Mutating a helical minibinder against the copper chaperone PCu(A)C

The surface covered by the binder was a patch of β-strands and neighbouring loops, with exposed tyrosines set among charged side chains. It belonged to the copper chaperone PCu(A)C from Pedobacter, and the binder was a 63-residue design with two helices. All structures and binding outcomes described here came from computational prediction, not from measurement.

Target sequence: MMKKFFLTVVFILTSGWAYSQQTKRTIDYQYFRNENSYYAYELFKNNDAEKNNQLMINFSVNVNYKKVDKIYIKSKDIEFKMKFKEREETVKTDNPEQKFFPIIFNGDDLVAMKLPCETQIIFKLDNGLQYTLPLNNCNIIEFMKKN

Starting binder: SAIEARLKALEGELLFLIRIYRRMAQDQGGVVYQRLRRDVRRAMRAVRRLRRENGLPPFEPAQ

Predicted starting complex, target first:
């Protein structure tokens, strides 16, 4: 057993306390990786205002693009267009090749769609590419009930 | 090269997961956190295996 590998894993896990942000709470994350690419999102809420139903997504993919043009929520064969805005925030990252597109949307709009737990979110980029990932609406609804 | 492209994808995934893991350290009992812990472990093993198999130094993420 290589002690270096064990120490590296321990360092990563223990350093998590240093990055804990009281202003942001993660709701869920999803990602896909194949041989040469990955794409992902993280879904979270700021702890700024108790009455703020806005949720945030940081979307990442390892291709060149300028913006996310459209977002759809797909349930079976039905697609629902999601209203969203780009945030002014520059998402900090330790990986210079990783670019995040910062999204904000109203969580009440998603709840109002009355979707089943397992759906898909589709990110359509300005470069013509699109990426589909799972979206667990029950995790979102549970989070919004507790907060 | 093909190996470099695969490493970029694997390391990108790993760094994404580590970012979220560091944020969620306070919620260690949640289902999402437990899934994330397993995902980080699996992603780290995959990166280190690919680097070792290709004679590259071990992956060491920034703090």
């Amino acid at each position: 057993m290589m002690k270096k590998f064990f120490l590296t894993v321990v360092f990563i896990l223990t350093s998590g306390w240093a990055y804990s942000q009281q202003t942001k709470r993660t709701i869920d994350y999803q990602y896909f990786r194949n041989e040469n690419s990955y794409y992902a999102y993280e879904l979270f809420k700021n702890n700024d205002a108790e009455k703020n139903n806005q949720l945030m997504i940081n979307f990442s993919v390892n291709v060149n693009y300028k913006k996310v043009d459209k977002i759809y929520i797909k349930s079976k064969d039905i697609e629902f267009k999601m209203k969203f805005k780009e945030r002014e925030e520059t998402v900090k990252t330790d990986n210079p090749e990783q670019k995040f597109f910062p999204i904000i949307f109203n969580g009440d709009d998603l709840v109002a769609m009355k979707l089943p737990c397992e759906t898909q979110i589709i990110f359509k980029l300005d470069n013509g590419l699109q990426y589909t990932l799972p979206l667990n609406n029950c995790n979102i609804i549970e989070f919004m009930k507790k907060n | 090269s093909a190996i470099e492209a695969r490493l970029k994808a694997l390391e990108g995934e790993l760094l994404f997961l580590i970012r979220i893991y560091r944020r969620m350290a306070q919620d260690q009992g949640g289902v999402v956190y437990q899934r994330l812990r397993r995902d980080v472990r699996r992603a780290m093993r995959a990166v280190r295996r690919l680097r070792r198999e290709n004679g590259l130094p071990p992956f060491e993420p920034a703090q």

At the start, the binder's first helix laid Phe16 and Ile20 on the strands, while Glu13, Arg19 and Arg23 formed salt bridges. Its second helix met the target's Asp28, Tyr29 and Tyr31. Each variant was made from the running best and compared with it, and all mutations were in the binder.

The first variant, Arg19→Gln with Met24→Lys, left predicted binding about the same. Gln19 gave up the arginine's salt bridge to target Glu42 and rested on target Lys92 and Thr93, while the binder's new Lys24 paired with Glu42 instead. One bridge may have replaced the other. The starting design remained the running best.

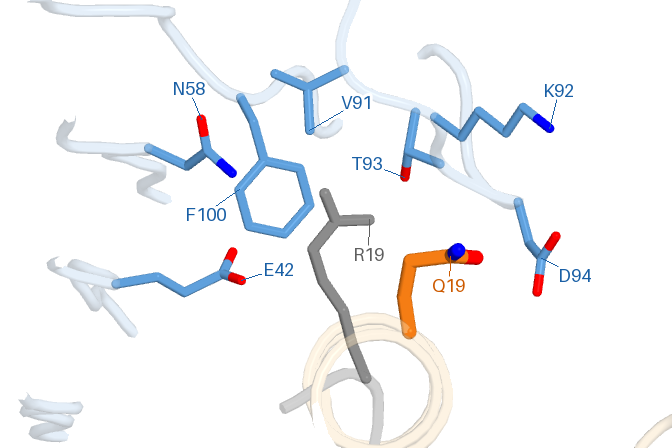
Arg19→Gln near target Glu42, Lys92 and Thr93, with the old side chain gray, the new one orange and target residues blue. The close-ups each come from a single predicted structure, whose polar contacts are dashed; the discussion ignores those that don't recur across predictions.

Phe16→Glu with Asp39→Tyr brought a large predicted loss. Phe16 had lain among the target's Tyr29, Tyr31, Ala40 and Phe100, and Asp39 had hydrogen-bonded to both tyrosines. The variant could not be placed reliably on the target. Burying a charge in a mostly nonpolar site is costly, though the bulky Tyr39 may have contributed.

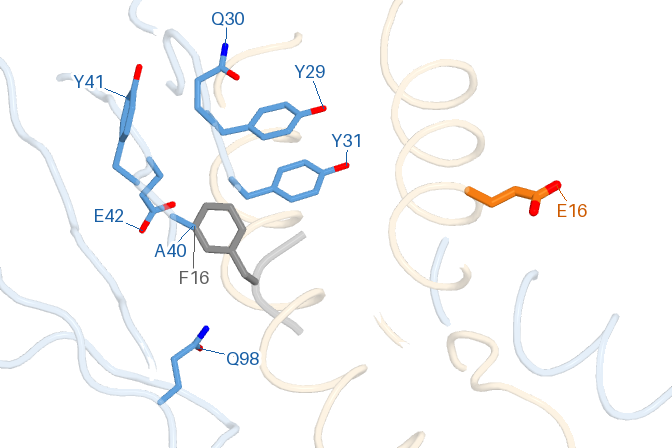
Phe16→Glu, overlaid on the earlier pose, with target Tyr29, Tyr31 and Ala40.

Ala9→Phe with Met24→Leu produced a predicted gain and became the running best. Where alanine had touched the target's Arg33, Asn36 and Ser37, the ring also reached Glu35 and Tyr38. Leu24 kept the contact with target Thr26 and added Glu42. The binder shifted, bringing Phe16 against target Tyr38, Tyr39 and Ser60. Broader packing plausibly explained the gain, but neither mutation was tested alone.

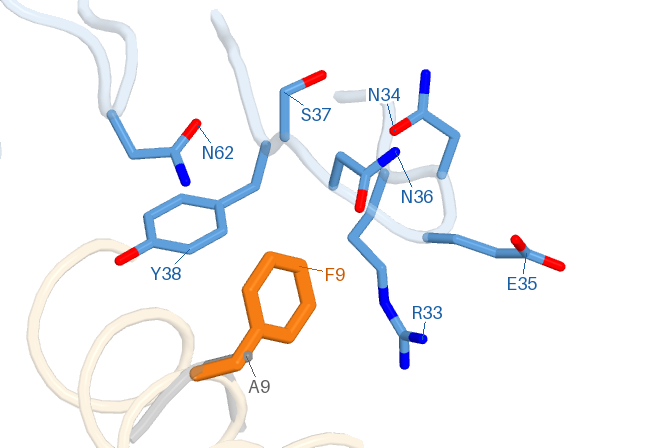
Ala9→Phe beside target residues Arg33 to Tyr38, with the old binder overlaid on the new pose.

A large predicted loss followed Arg19→Asn, Arg23→Tyr, Ala25→Ser and Met44→Val. Asn19 and Ser25 added hydrogen bonds, and position 44 had no lasting contact either way. Tyr23, however, lacked the arginine's salt bridge to target Glu42 and its packing on Phe100. The new hydrogen bonds apparently could not compensate.

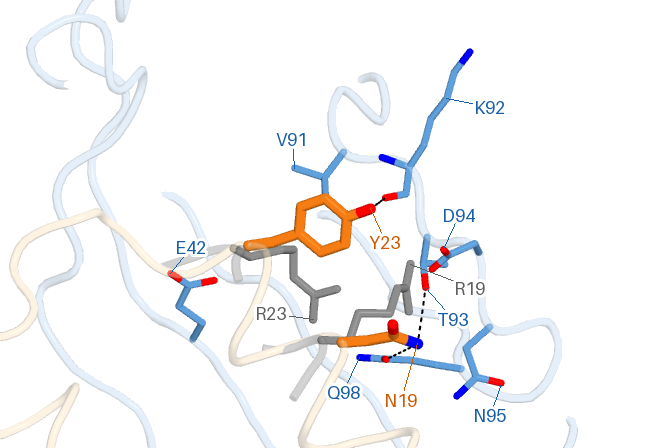
Arg23→Tyr and Arg19→Asn with target Glu42, Lys92, Thr93 and Gln98.

Glu13→Ala, Ile20→Met, Gln26→Arg and Val32→Thr also gave a large predicted loss, leaving no dependable model of the complex. Glu13 had hydrogen-bonded to target Tyr31 and paired with Arg33, neither of which an alanine side chain can do. Ile20 and Val32 had both rested on target Tyr29, so the damage could have had several sources.

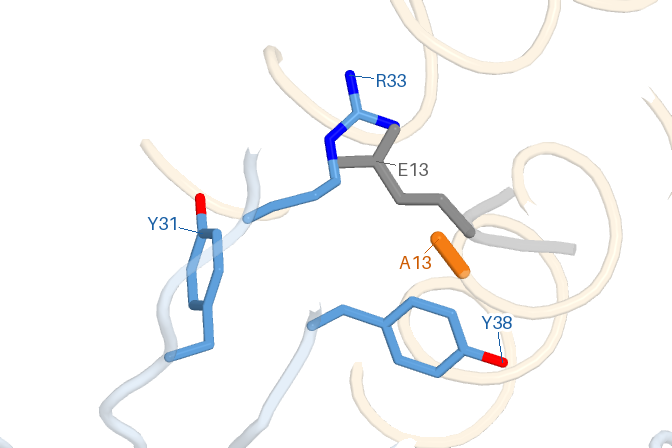
Glu13→Ala with target Tyr31, Arg33 and Tyr38.

With Phe16→Leu, Tyr21→His, Arg23→Leu and Arg37→Lys, the predicted loss was again large. In a shifted pose, Leu16 kept target Tyr38 but left Tyr31, Tyr39, Ala40, Ser60 and Val61, suggesting that leucine could not stand in for the flat ring. Leu23 touched target Glu42 without a charge to offer, His21 lost the tyrosine's contacts, and position 37 stayed off the interface.

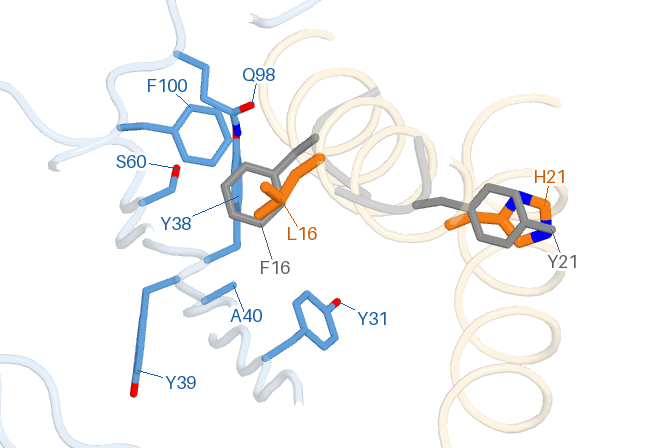
Phe16→Leu and Tyr21→His, with target Tyr31, Tyr38, Ala40 and Phe100.

The combination of Phe9→Pro, Ile20→Leu, Leu24→Met and Val32→Ala led to a predicted loss. Pro9 held none of the ring's contacts with the target loop, and proline also tends to disrupt helices. The binder moved, with Leu20 and Met24 settling on target Tyr31 and Phe16 losing it.

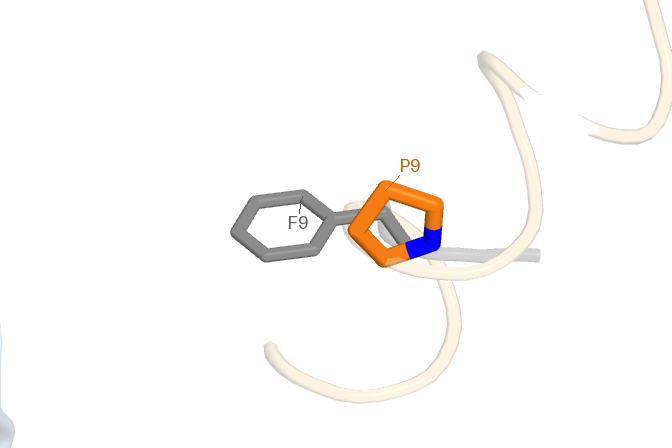
Phe9→Pro, with the old binder overlaid on the new pose and no target residue near enough to draw.

Val32→Ala with Leu36→Ala yielded a predicted gain, and both were carried forward. Position 32 moved from the target's Asp28 and Tyr29 to Thr26, while Ala36 still touched Tyr29. The binder's Arg35 gained packing on that tyrosine, and its Asp27 reached target Lys24 and Thr26. Smaller side chains may have let the second helix sit more comfortably, although Ala32 had also appeared in the preceding loss.

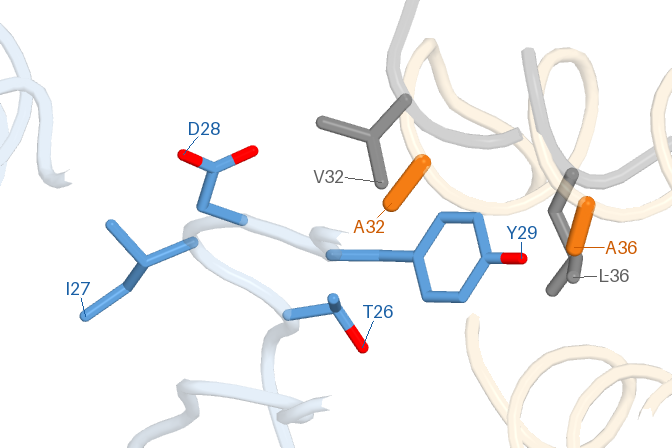
Val32→Ala and Leu36→Ala with target Thr26, Asp28 and Tyr29.

Gly12→Pro, Phe16→Tyr, Ala32→Gly and Arg35→Gln caused a large predicted loss, and no convincing binding arrangement emerged. Gln35 could not keep the salt bridge to target Asp28, and Tyr16 added a hydroxyl to a closely surrounded ring. Proline and glycine could each have destabilised a helix, so no single cause stood out.

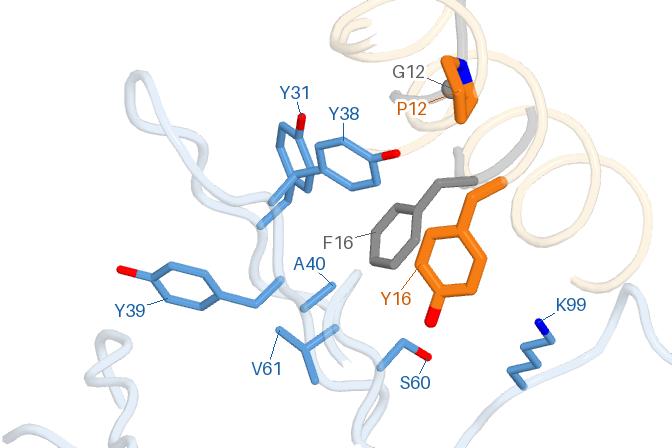
Phe16→Tyr and Gly12→Pro, overlaid on the earlier pose, with target Tyr31, Tyr38 and Val61.

Ile20→Val, Arg23→Gln, Leu24→Asn and Asp39→Tyr resulted in a large predicted loss. The pose changed, though Val20 kept its partners. Gln23 lost the target's Glu42 and Phe100, Asn24 lost Tyr29, and Tyr39 packed on Tyr29 without the former hydrogen bond. The binder's Arg19 paired with Glu42, apparently without making up the difference.

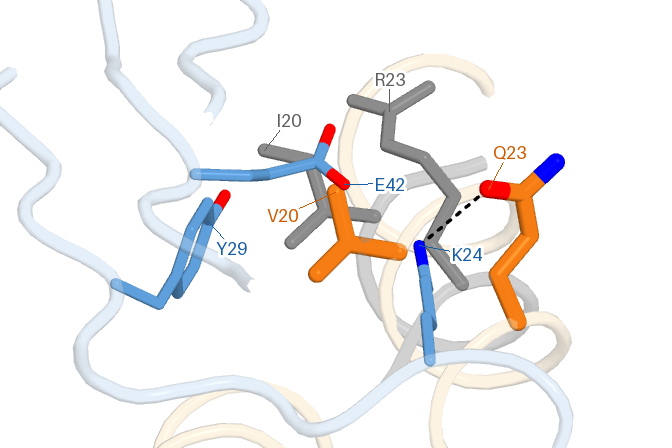
Arg23→Gln and Ile20→Val with target Lys24, Tyr29 and Glu42, the old binder overlaid on the new pose.

Arg19→Ala, Tyr21→Lys, Gln26→Ala and Asp39→Asn delivered a predicted gain, making a new running best. Ala19 settled on target Gln98, which the arginine had only grazed, and Ala26 met target Lys24. Asn39 preserved the hydrogen bond to target Tyr29, while position 21 remained out of contact. The binder's Arg23 gained a hydrogen bond to the backbone of target Gln98, perhaps because a bulky, like-charged neighbour was gone.

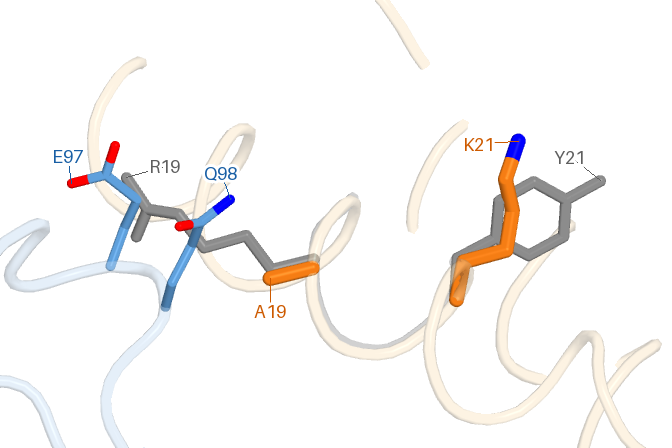
Arg19→Ala and Tyr21→Lys, with target Glu97 and Gln98.

Phe9→His with Leu15→Ile came out as a predicted loss. His9 hydrogen-bonded to the target loop's backbone but no longer packed on Arg33, and Ile15 lost the leucine's contact with target Glu97. Added polar bonds seemingly did not repay the lost packing.

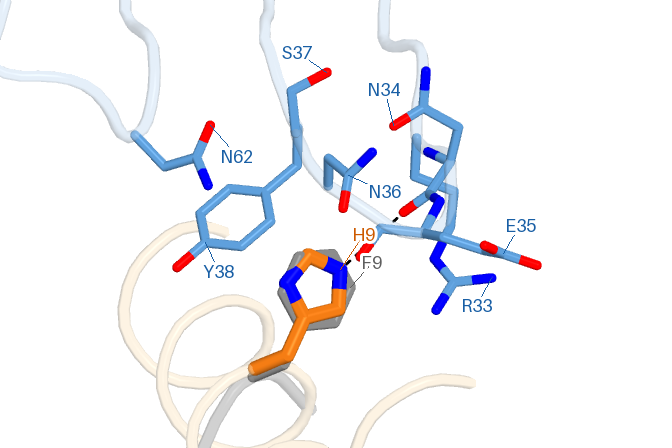
Phe9→His with target Arg33, Asn34, Glu35 and Tyr38.

For Gly12→Asp, Ala19→His, Ala26→Trp and Asp27→Trp, the result was a large predicted loss. Asp12 placed a negative charge near target Glu97, a likely repulsion. His19 found target Lys92 and Thr93, but neither tryptophan made lasting contact, so the earlier hold on target Lys24, Arg25 and Thr26 from those positions disappeared.

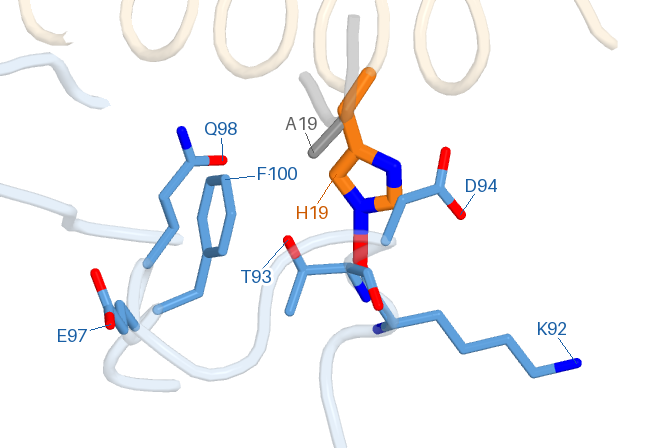
Ala19→His with target Lys92, Thr93, Gln98 and Phe100.

A predicted loss came from Phe9→Leu, Leu10→Gln, Asp27→Glu and Ala32→Glu. Leu9 retained only the target's Asn36 and Tyr38, and position 10 remained marginal. Glu27 formed a salt bridge with target Arg25, but Glu32 sat close to target Asp28. Thinner loop packing and charge repulsion probably outweighed the new bridge.

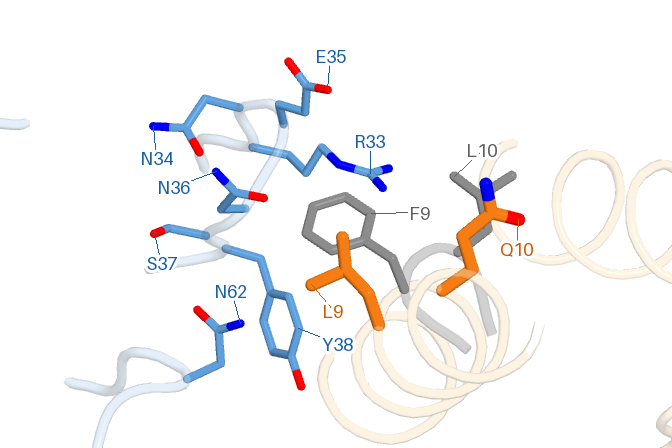
Phe9→Leu and Leu10→Gln beside target Arg33, Asn36 and Tyr38.

Gly12→Ala with Asp27→Ser registered a predicted loss. Ser27 hydrogen-bonded to target Thr26 but lacked the aspartate's packing on Arg25 and Thr26. Ala12 hardly met the target, yet the nearby Glu13, Leu15 and Phe16 each lost contact with part of it, hinting that even a methyl group could disturb this part of the helix.

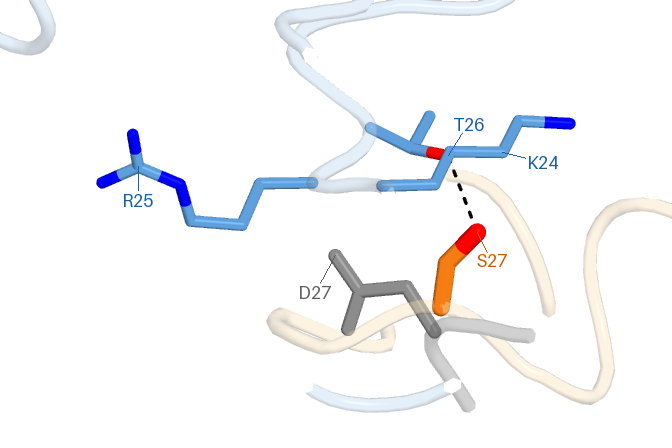
Asp27→Ser with target Lys24, Arg25 and Thr26.

Glu13→Asn, Leu15→Val, Ala26→His and Asp27→Glu made no appreciable difference to predicted binding and were not kept. Asn13 lost the salt bridge to target Arg33 but still hydrogen-bonded to Tyr31. Val15 moved to target Asn95, His26 added target Gln22, and Glu27 still engaged Arg25 and Thr26. The bridge thus seemed dispensable, at least alongside these changes.

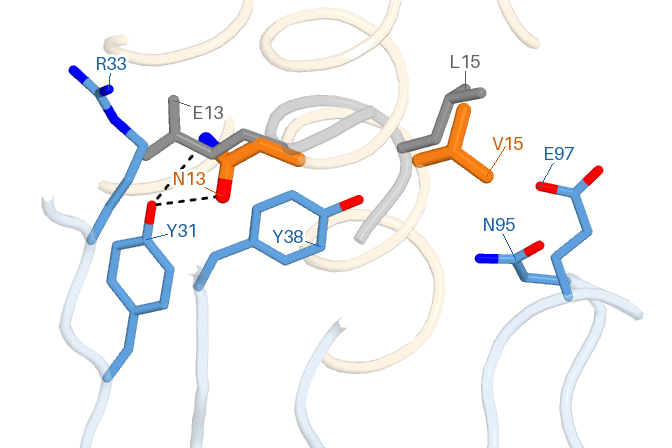
Glu13→Asn and Leu15→Val with target Tyr31, Arg33, Asn95 and Glu97.

Phe9→Tyr with Asn39→Arg gave a predicted loss. Tyr9 kept most of the loop packing, dropping target Ser37 and adding a hydrogen bond to the Asn34 backbone. Arg39 lay on target Tyr29 and Tyr31 without the asparagine's hydrogen bond. Either mutation could have been responsible.

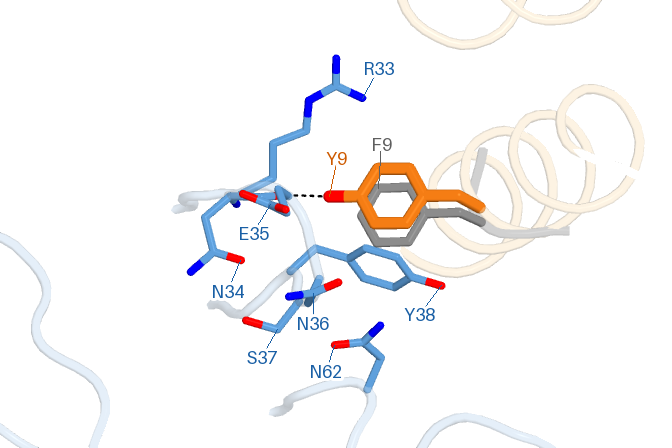
Phe9→Tyr with target Arg33, Asn34, Ser37 and Tyr38.

The best design overall therefore carried Ala9→Phe, Arg19→Ala, Tyr21→Lys, Met24→Leu, Gln26→Ala, Val32→Ala, Leu36→Ala and Asp39→Asn. It showed a large predicted gain over the start, with a confidently modelled interface.

Final binder: SAIEARLKFLEGELLFLIAIKRRLAADQGGVAYQRARRNVRRAMRAVRRLRRENGLPPFEPAQ

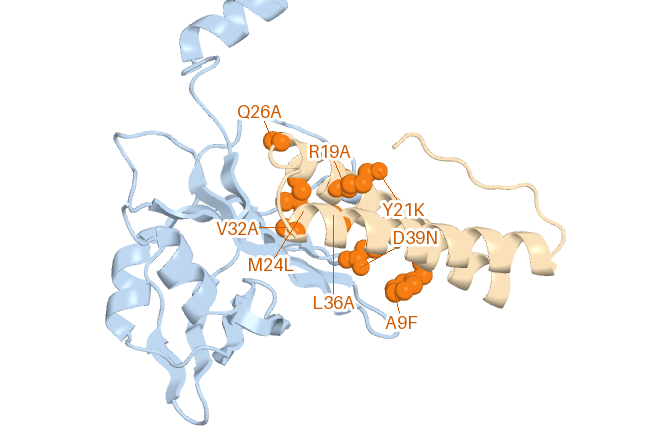
The final complex, with the target pale blue, the binder pale orange and side chains that differ from the start as orange spheres.

Because mutations always came in groups, the preferences at single positions remained inferences. The predictions favored phenylalanine at binder position 9, against the target's Arg33 to Tyr38, and at position 16, among Tyr31, Tyr38 and Ala40. They favored isoleucine at 20 and leucine at 24 over target Tyr29 and Glu42, with arginine at 23 pairing with Glu42 and arginine at 35 with Asp28. Positions 13 and 39 suited modest polar side chains that hydrogen-bonded to target Tyr31 and Tyr29, respectively. Small residues fitted elsewhere: glycine at 12 and alanine at 19, 32 and 36. The predictions disfavored proline in the first helix, acids beside target Asp28 or Glu97, bulky residues at 39, and trading aromatic packing or Arg23 for extra hydrogen bonds.